Engineer: This site on the C2 DOCK-type domain of human Dedicator of cytokinesis protein 4 mixes greasy side chains with acids and bases. How does a minibinder accommodate them all?

The target is: RNDLYITIERGEFEKGGKSVARNVEVTMFIVDSSGQTLKDFISFGSGEPPASEYHSFVLYHNNSPRWSELLKLPIPVDKFRGAHIRFEFRHCSTKEKGEKKLFGFSFVPLMQEDGRTLPDGTHELIVHKCEENTNLQDTTRYLKLPFSKGIFLGNNNQAMKATKESFCITSFLC

The starting 84-residue binder is: SSAFEELSPEEIRALVRLMREVVRELARQNPGLSEEELFRKGLGLLQRRLRARPGSESERYQYHRNTPEFQEMMREFIREVLRQ

The predicted pose of the binder on its target:
């Protein structure tokens, strides 16, 4: 069995409207090849129950948050193929209790198109802007989009590199 | 829960106590951390400790922890710990 370690490193987000700095929460899900969220495959370490989703802490008024949070994902080998991780970004209101508004997401497939696993190292992911009502449960809407600001410097990546928004993770497969 | 409820005074005291324990633990285990590093690591460890408690995953604790008032109080405590 392989354990995938993901460090949620940092993000760079544009302000919401009206120059308000964001209070960003990252929520992470592991999604299988059928589009279903995998249950209980996020381990936080000793003393913590496994979870199906991770919710980050929130740094007040910070558009460049750094979390540096290490997560262990003991995903079974037979579920690794076709799986991806989705990261959802919400602005957490301090004015309206409990209100969180989705403003973007990132994702990363756990296998490349050629069947190789996600390479170990740091991945700068594209932040896809979305509406607060966007249904991310329908994975077919986004899986064909580019996911990384990575090495491919073709025409498709010029507009993505021009934006300052990014979400950075580090992966290590044991 | 169907309704968002504020923390009771008892729950607030428990959250503050846990925050103080977390900050002291990190400072002892990691001498030389800056105020900002201790704050960031403290928030992360506090969140993990809250997840480990029965019934502690509620959005109520998350909301309170995310307020500027709580985070400023935590920073003030961190400064106190770093001064000794």
């Amino acid at each position: 069995r392989n354990d995938l370690y993901i460090t949620i490193e940092r993000g760079e987000f544009e302000k919401g409207g009206k120059s308000v700095a964001r209070n960003v929460e990252v929520t992470m899900f592991i999604v299988d090849s059928s589009g279903q969220t995998l249950k209980d495959f996020i381990s936080f370490g000793s003393g913590e129950p496994p979870a199906s989703e991770y919710h980050s802490f929130v740094l007040y008024h910070n558009n460049s948050p750094r979390w540096s949070e290490l997560l262990k994902l003991p995903i079974p080998v037979d579920k690794f193929r076709g799986a991806h991780i989705r990261f959802e970004f919400r602005h957490c209101s301090t004015k309206e209790k409990g209100e969180k508004k989705l403003f973007g997401f990132s994702f990363v497939p756990l296998m490349q198109e050629d069947g190789r696993t996600l390479p170990d190292g740091t991945h700068e992911l594209i932040v896809h802007k979305c509406e607060e009502n966007t249904n991310l449960q329908d994975t077919t809407r986004y899986l064909k989009l580019p996911f990384s600001k990575g090495i491919f410097l073709g025409n498709n990546n010029q507009a993505m590199k021009a934006t300052k928004e990014s979400f950075c993770i580090t992966s290590f497969l044991c | 829960s169907s309704a968002f409820e504020e923390l009771s005074p008892e729950e607030i005291r428990a959250l503050v106590r846990l925050m103080r324990e977390v900050v002291r633990e990190l400072a002892r285990q990691n001498p030389g951390l800056s105020e900002e590093e201790l704050f960031r690591k403290g928030l992360g460890l506090l969140q993990r400790r809250l997840r480990a408690r029965p019934g502690s995953e509620s959005e109520r604790y998350q909301y309170h922890r995310n307020t500027p008032e709580f985070q400023e109080m935590m920073r003030e405590f961190i400064r106190e710990v770093l001064r000794q």

Analyst: Every structure and binding effect here is computed, not measured. Each step mutates the template, the best design so far.

Engineer: Binder F4 rests on target K97 and G98, E6 salt-bridges K97, and Q71 hydrogen-bonds to the target backbone at V58 and Y60. Do F4L, E6R and Q71R weaken or strengthen the grip?

Analyst: They are predicted to weaken it. The pose shifts: L4 meets target T94, R6 has no steady partner, and R71 only grazes target V58 and L59. The lost polar bonds may explain it.

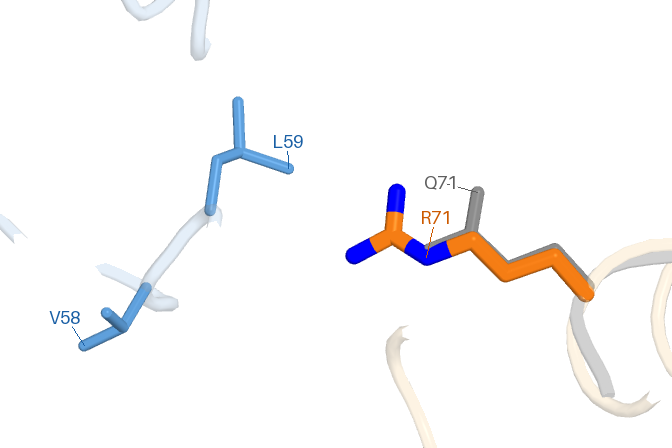
Q71R near target V58 and L59, with the old binder overlaid on the new pose, the old side chain gray, the new orange and target residues blue. The close-ups each come from a single predicted structure, whose polar contacts are dashed; only those that persist from model to model count as bonds in the text.

Engineer: Does E6R alone, replacing that partner of target K97, hold on more tightly?

Analyst: Seemingly not; the predicted grip loosens. No reliable pose emerges, but arginine probably turns attraction to the lysine into repulsion.

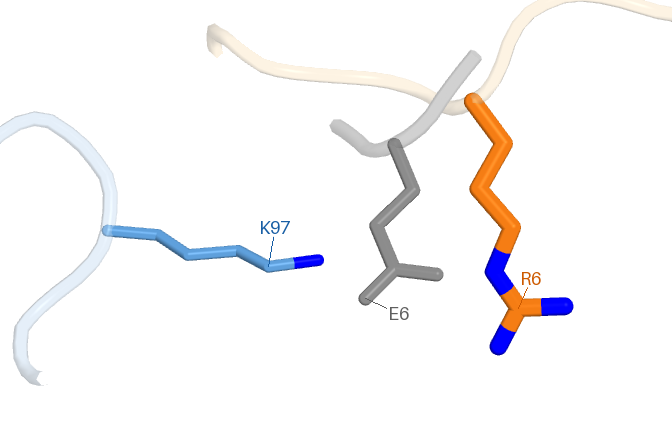
E6R with target K97.

Engineer: Binder L43 lies against target F57, and N66 against V58. Would L43Q with N66Q improve the template?

Analyst: No, a large predicted setback, with no trustworthy pose. Polar glutamine may suit the phenyl ring poorly, though neither mutation is isolated.

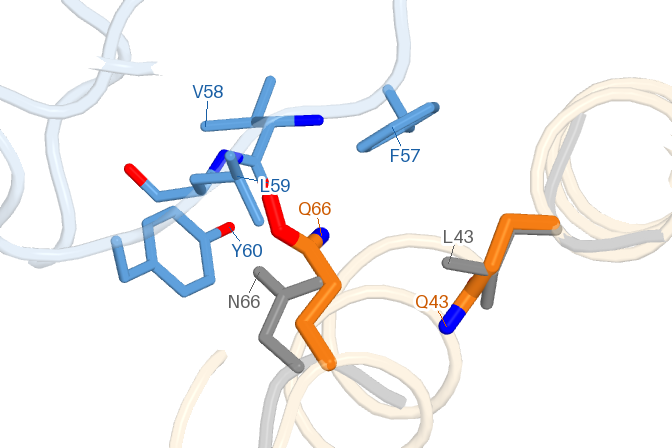
N66Q and L43Q with target F57, V58, L59 and Y60.

Engineer: Binder A52 skims target E48, and N66 still touches V58. What happens with A52R and N66I?

Analyst: Predicted binding increases greatly, making this the template. In a shifted pose, R52 salt-bridges target E48, while I66 contacts target F57 and L59 and pairs backbones with V58 and Y60. Charge pairing and hydrophobic burial may both contribute.

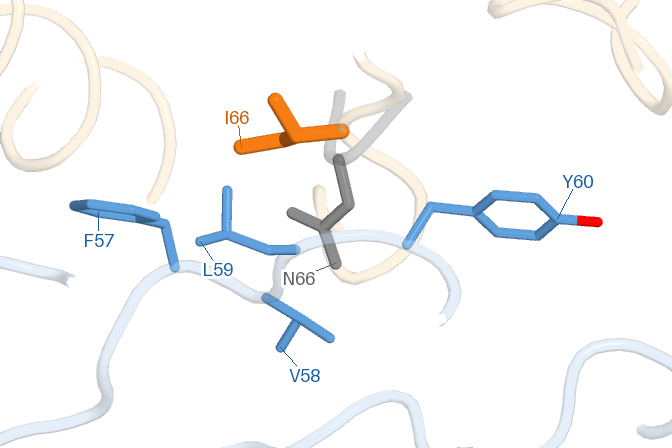
N66I with target F57, V58, L59 and Y60.

Engineer: Binder R40 bonds to target R66's backbone and touches S68; binder Q62 and Y63 brush target K100 and V58, respectively. Do R40L, Q62H and Y63Q weaken or strengthen the grip?

Analyst: They weaken it in the prediction. The binder shifts, with L40 on target F57 and L59, H62 lacking steady contact, and Q63 bonding to target S93's backbone. These contacts single out no cause.

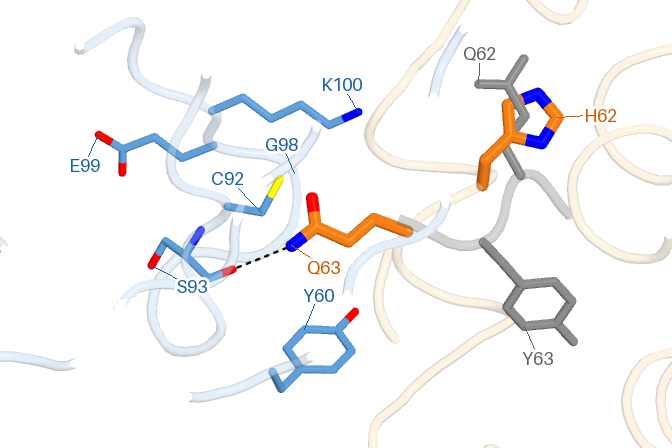
Y63Q and Q62H with target Y60, C92, S93 and K100.

Engineer: Binder E6 now grazes target T94, and T67 leans on target Y60. Does the variant with E6S and T67L hold more tightly?

Analyst: Seemingly not; its modelled grip loosens. S6 finds no steady partner and L67 meets target T94. The pose shifts and binder R40 loses its backbone bond, which may contribute.

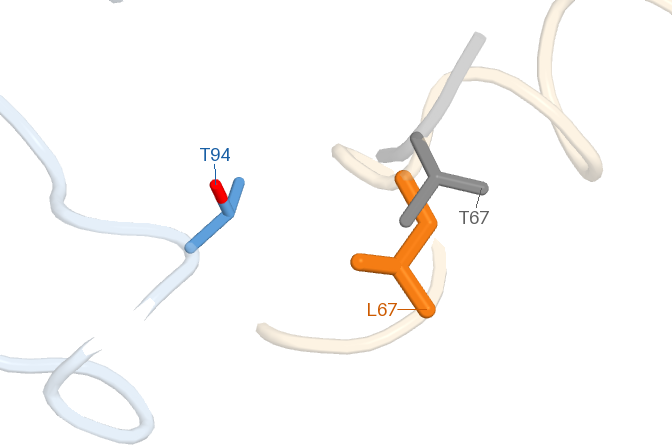
T67L with target T94.

Engineer: Binder Q47 sits against target F57. Would Q47V improve the template, together with T67I at the contact with target Y60?

Analyst: No, it is a lateral change by prediction, so the template stays. V47 touches target H55 and F57, while I67 has no lasting contact. Gains elsewhere in the shifted pose may offset losing the bridge to target E48.

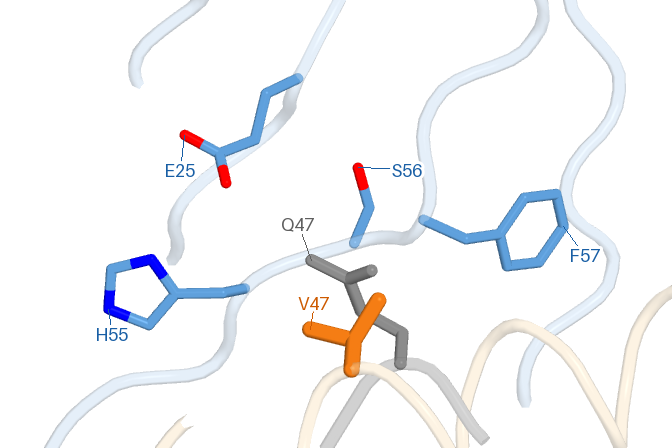
Q47V with target E25, H55, S56 and F57.

Engineer: Binder R65 only skirts target V58, Y60, S93 and T94. What does R65Q do to binding?

Analyst: Computed binding increases, and the mutation is kept. Q65 makes no steady contact, but the pose shifts, bringing binder R40 onto target F57 and W67. Removing an unpaired charge may allow better seating.

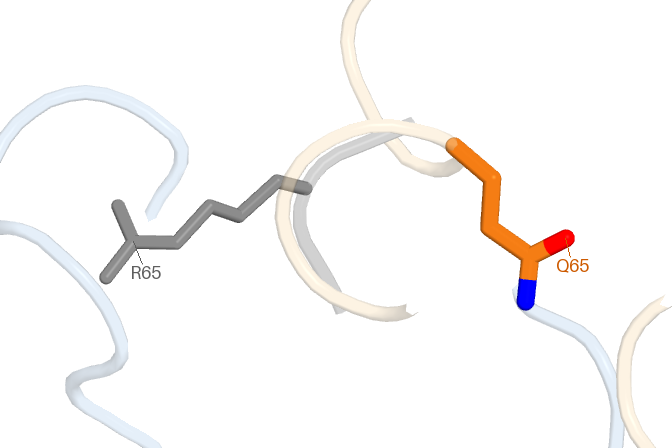
R65Q, with no target residue close enough to draw.

Engineer: Binder R40 touches target F57, R66 and W67, Q47 also touches F57, and binder F77 has no steady partner. Do R40L, Q47N and F77Y weaken or strengthen the grip?

Analyst: They strengthen the predicted grip, and all enter the template. L40 covers target F57, L59 and R66; N47 keeps F57 and bonds to target H55's backbone; Y77 remains unengaged. Nonpolar packing and the new bond plausibly help, though R40L also appears in an earlier losing combination.

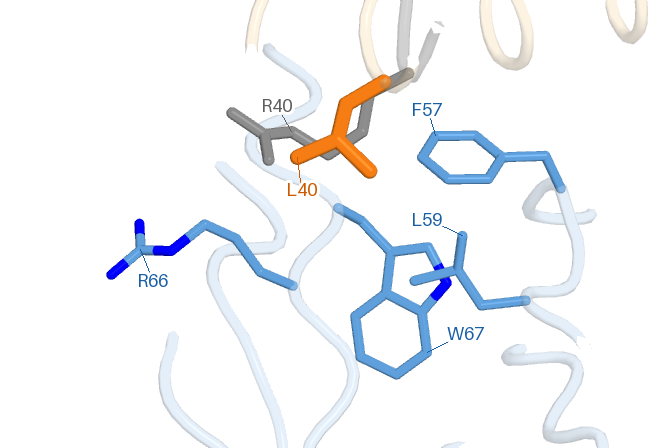
R40L with target F57, L59, R66 and W67.

Engineer: With L40 on that patch and binder I66 against target N23, V58 and T94, does reverting through L40R and I66N give a tighter hold?

Analyst: Seemingly not; the predicted grip loosens slightly. R40 retains target F57 and R66, and N66 only V58, suggesting a small cost from reduced packing.

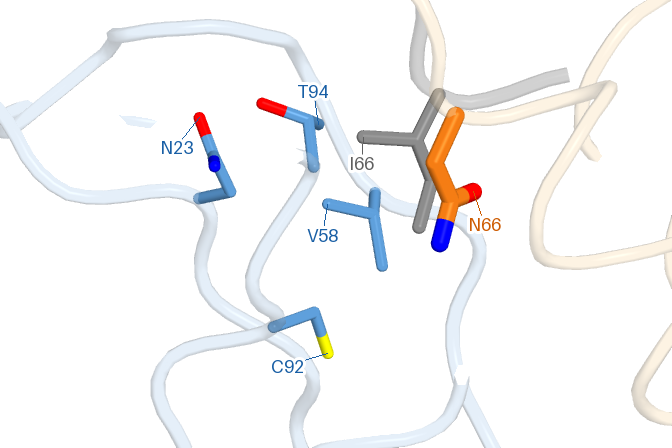
I66N with target N23, V58, C92 and T94.

Engineer: Binder F4 covers target K97 and G98, while N47 engages target H55 and F57. Would F4Q with N47M be an improvement?

Analyst: No, a large computed setback. Q4 disengages, and M47 keeps F57 without the backbone bond. The pose shifts and binder E6 loses its salt bridge, so several anchors seem to fail together.

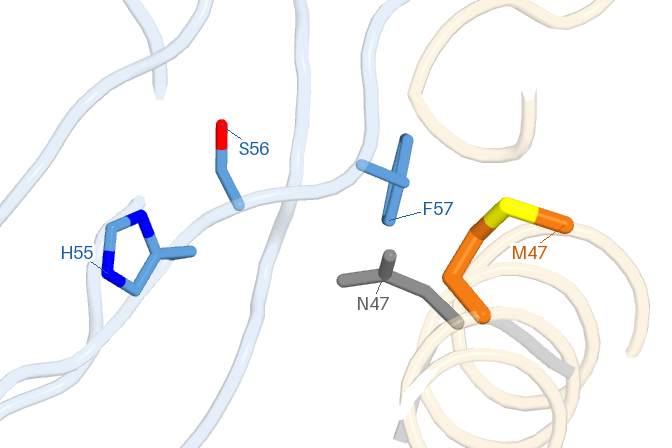
N47M with target H55, S56 and F57.

Engineer: Binder L40 still meets target F57, L59 and R66, and I66 meets N23, V58 and T94. What happens with L40F and I66F?

Analyst: Predicted binding stays put, as does the template. F40 loses target R66, while F66 adds target Y60 and C92. The smaller hydrophobic residues apparently suffice.

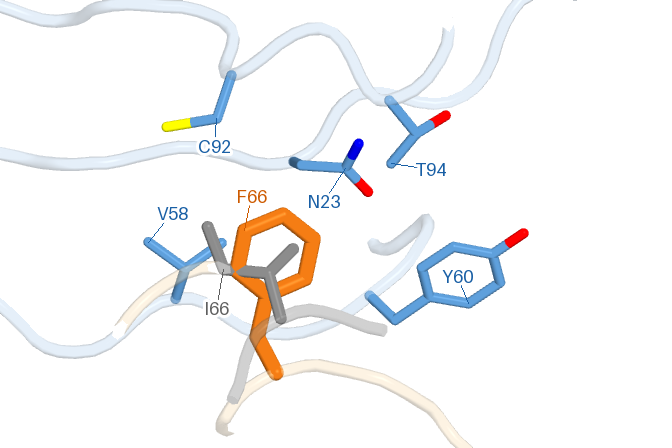
I66F with target N23, V58, Y60, C92 and T94.

Engineer: Binder Y63 lies along target T94 and K97, bonding to T94's backbone. Does Y63Q weaken or strengthen the grip?

Analyst: Neither; the modelled grip is essentially unchanged, and tyrosine stays. Q63 keeps K97 and bonds to the target backbone at S93 and G98, probably an even trade.

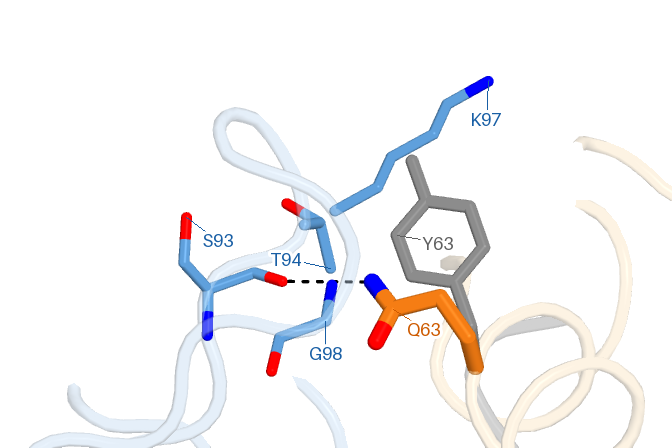
Y63Q with target S93, T94, K97 and G98.

Engineer: Binder Q62 hydrogen-bonds to target E25 and K100. Does Q62H hold more tightly?

Analyst: Seemingly not; its predicted grip stays similar, so glutamine remains. H62 settles on target V58, and a salt bridge from binder E59 to K100 may compensate.

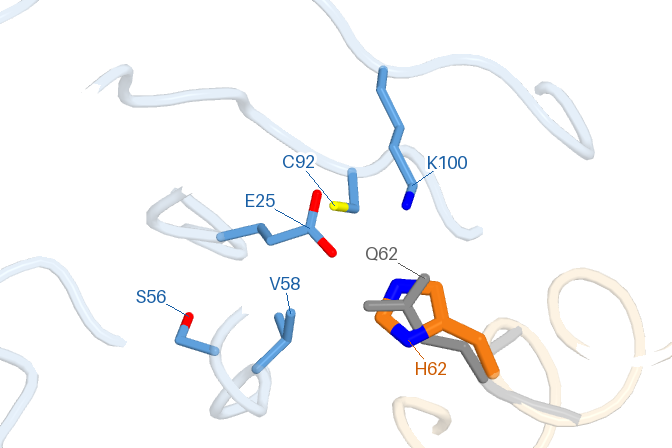
Q62H with target E25, S56, V58, C92 and K100.

Engineer: Which design is best overall?

Analyst: The one carrying R40L, Q47N, A52R, R65Q, N66I and F77Y. It is predicted to bind far better than the start, with a confidently modelled interface.

Its sequence is: SSAFEELSPEEIRALVRLMREVVRELARQNPGLSEEELFLKGLGLLNRRLRRRPGSESERYQYHQITPEFQEMMREYIREVLRQ

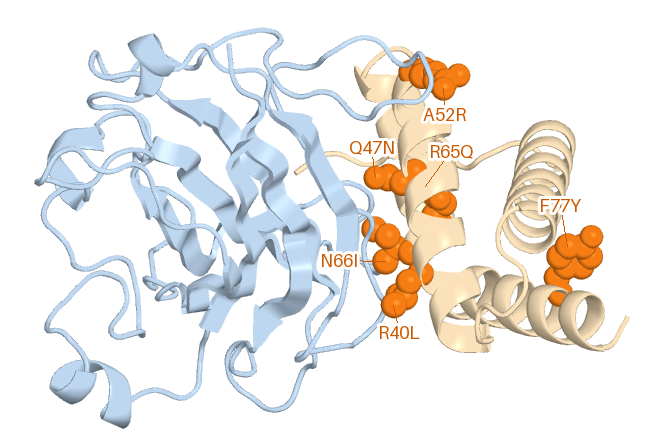
The final complex, with the target pale blue, the binder pale orange and side chains that differ from the start as orange spheres.

Engineer: What does this target want from a binder?

Analyst: The predictions favor hydrophobic side chains at binder positions 40, 43 and 66 over target F57, V58 and L59, with no evident gain from aromatic rings at 40 and 66 together. Around that patch, they favor amides at 47 and 71 for backbone bonds, phenylalanine at 4 and an acid at 6 beside target K97, and arginine at 52 near target E48. Most of these preferences are inferred from combined mutations. Binder positions 62 and 63 each tolerate another polar residue. The predictions argue against arginine at 6 or 65 and, less certainly, against a polar residue at 43 or giving up the anchors at 4 and 47 together.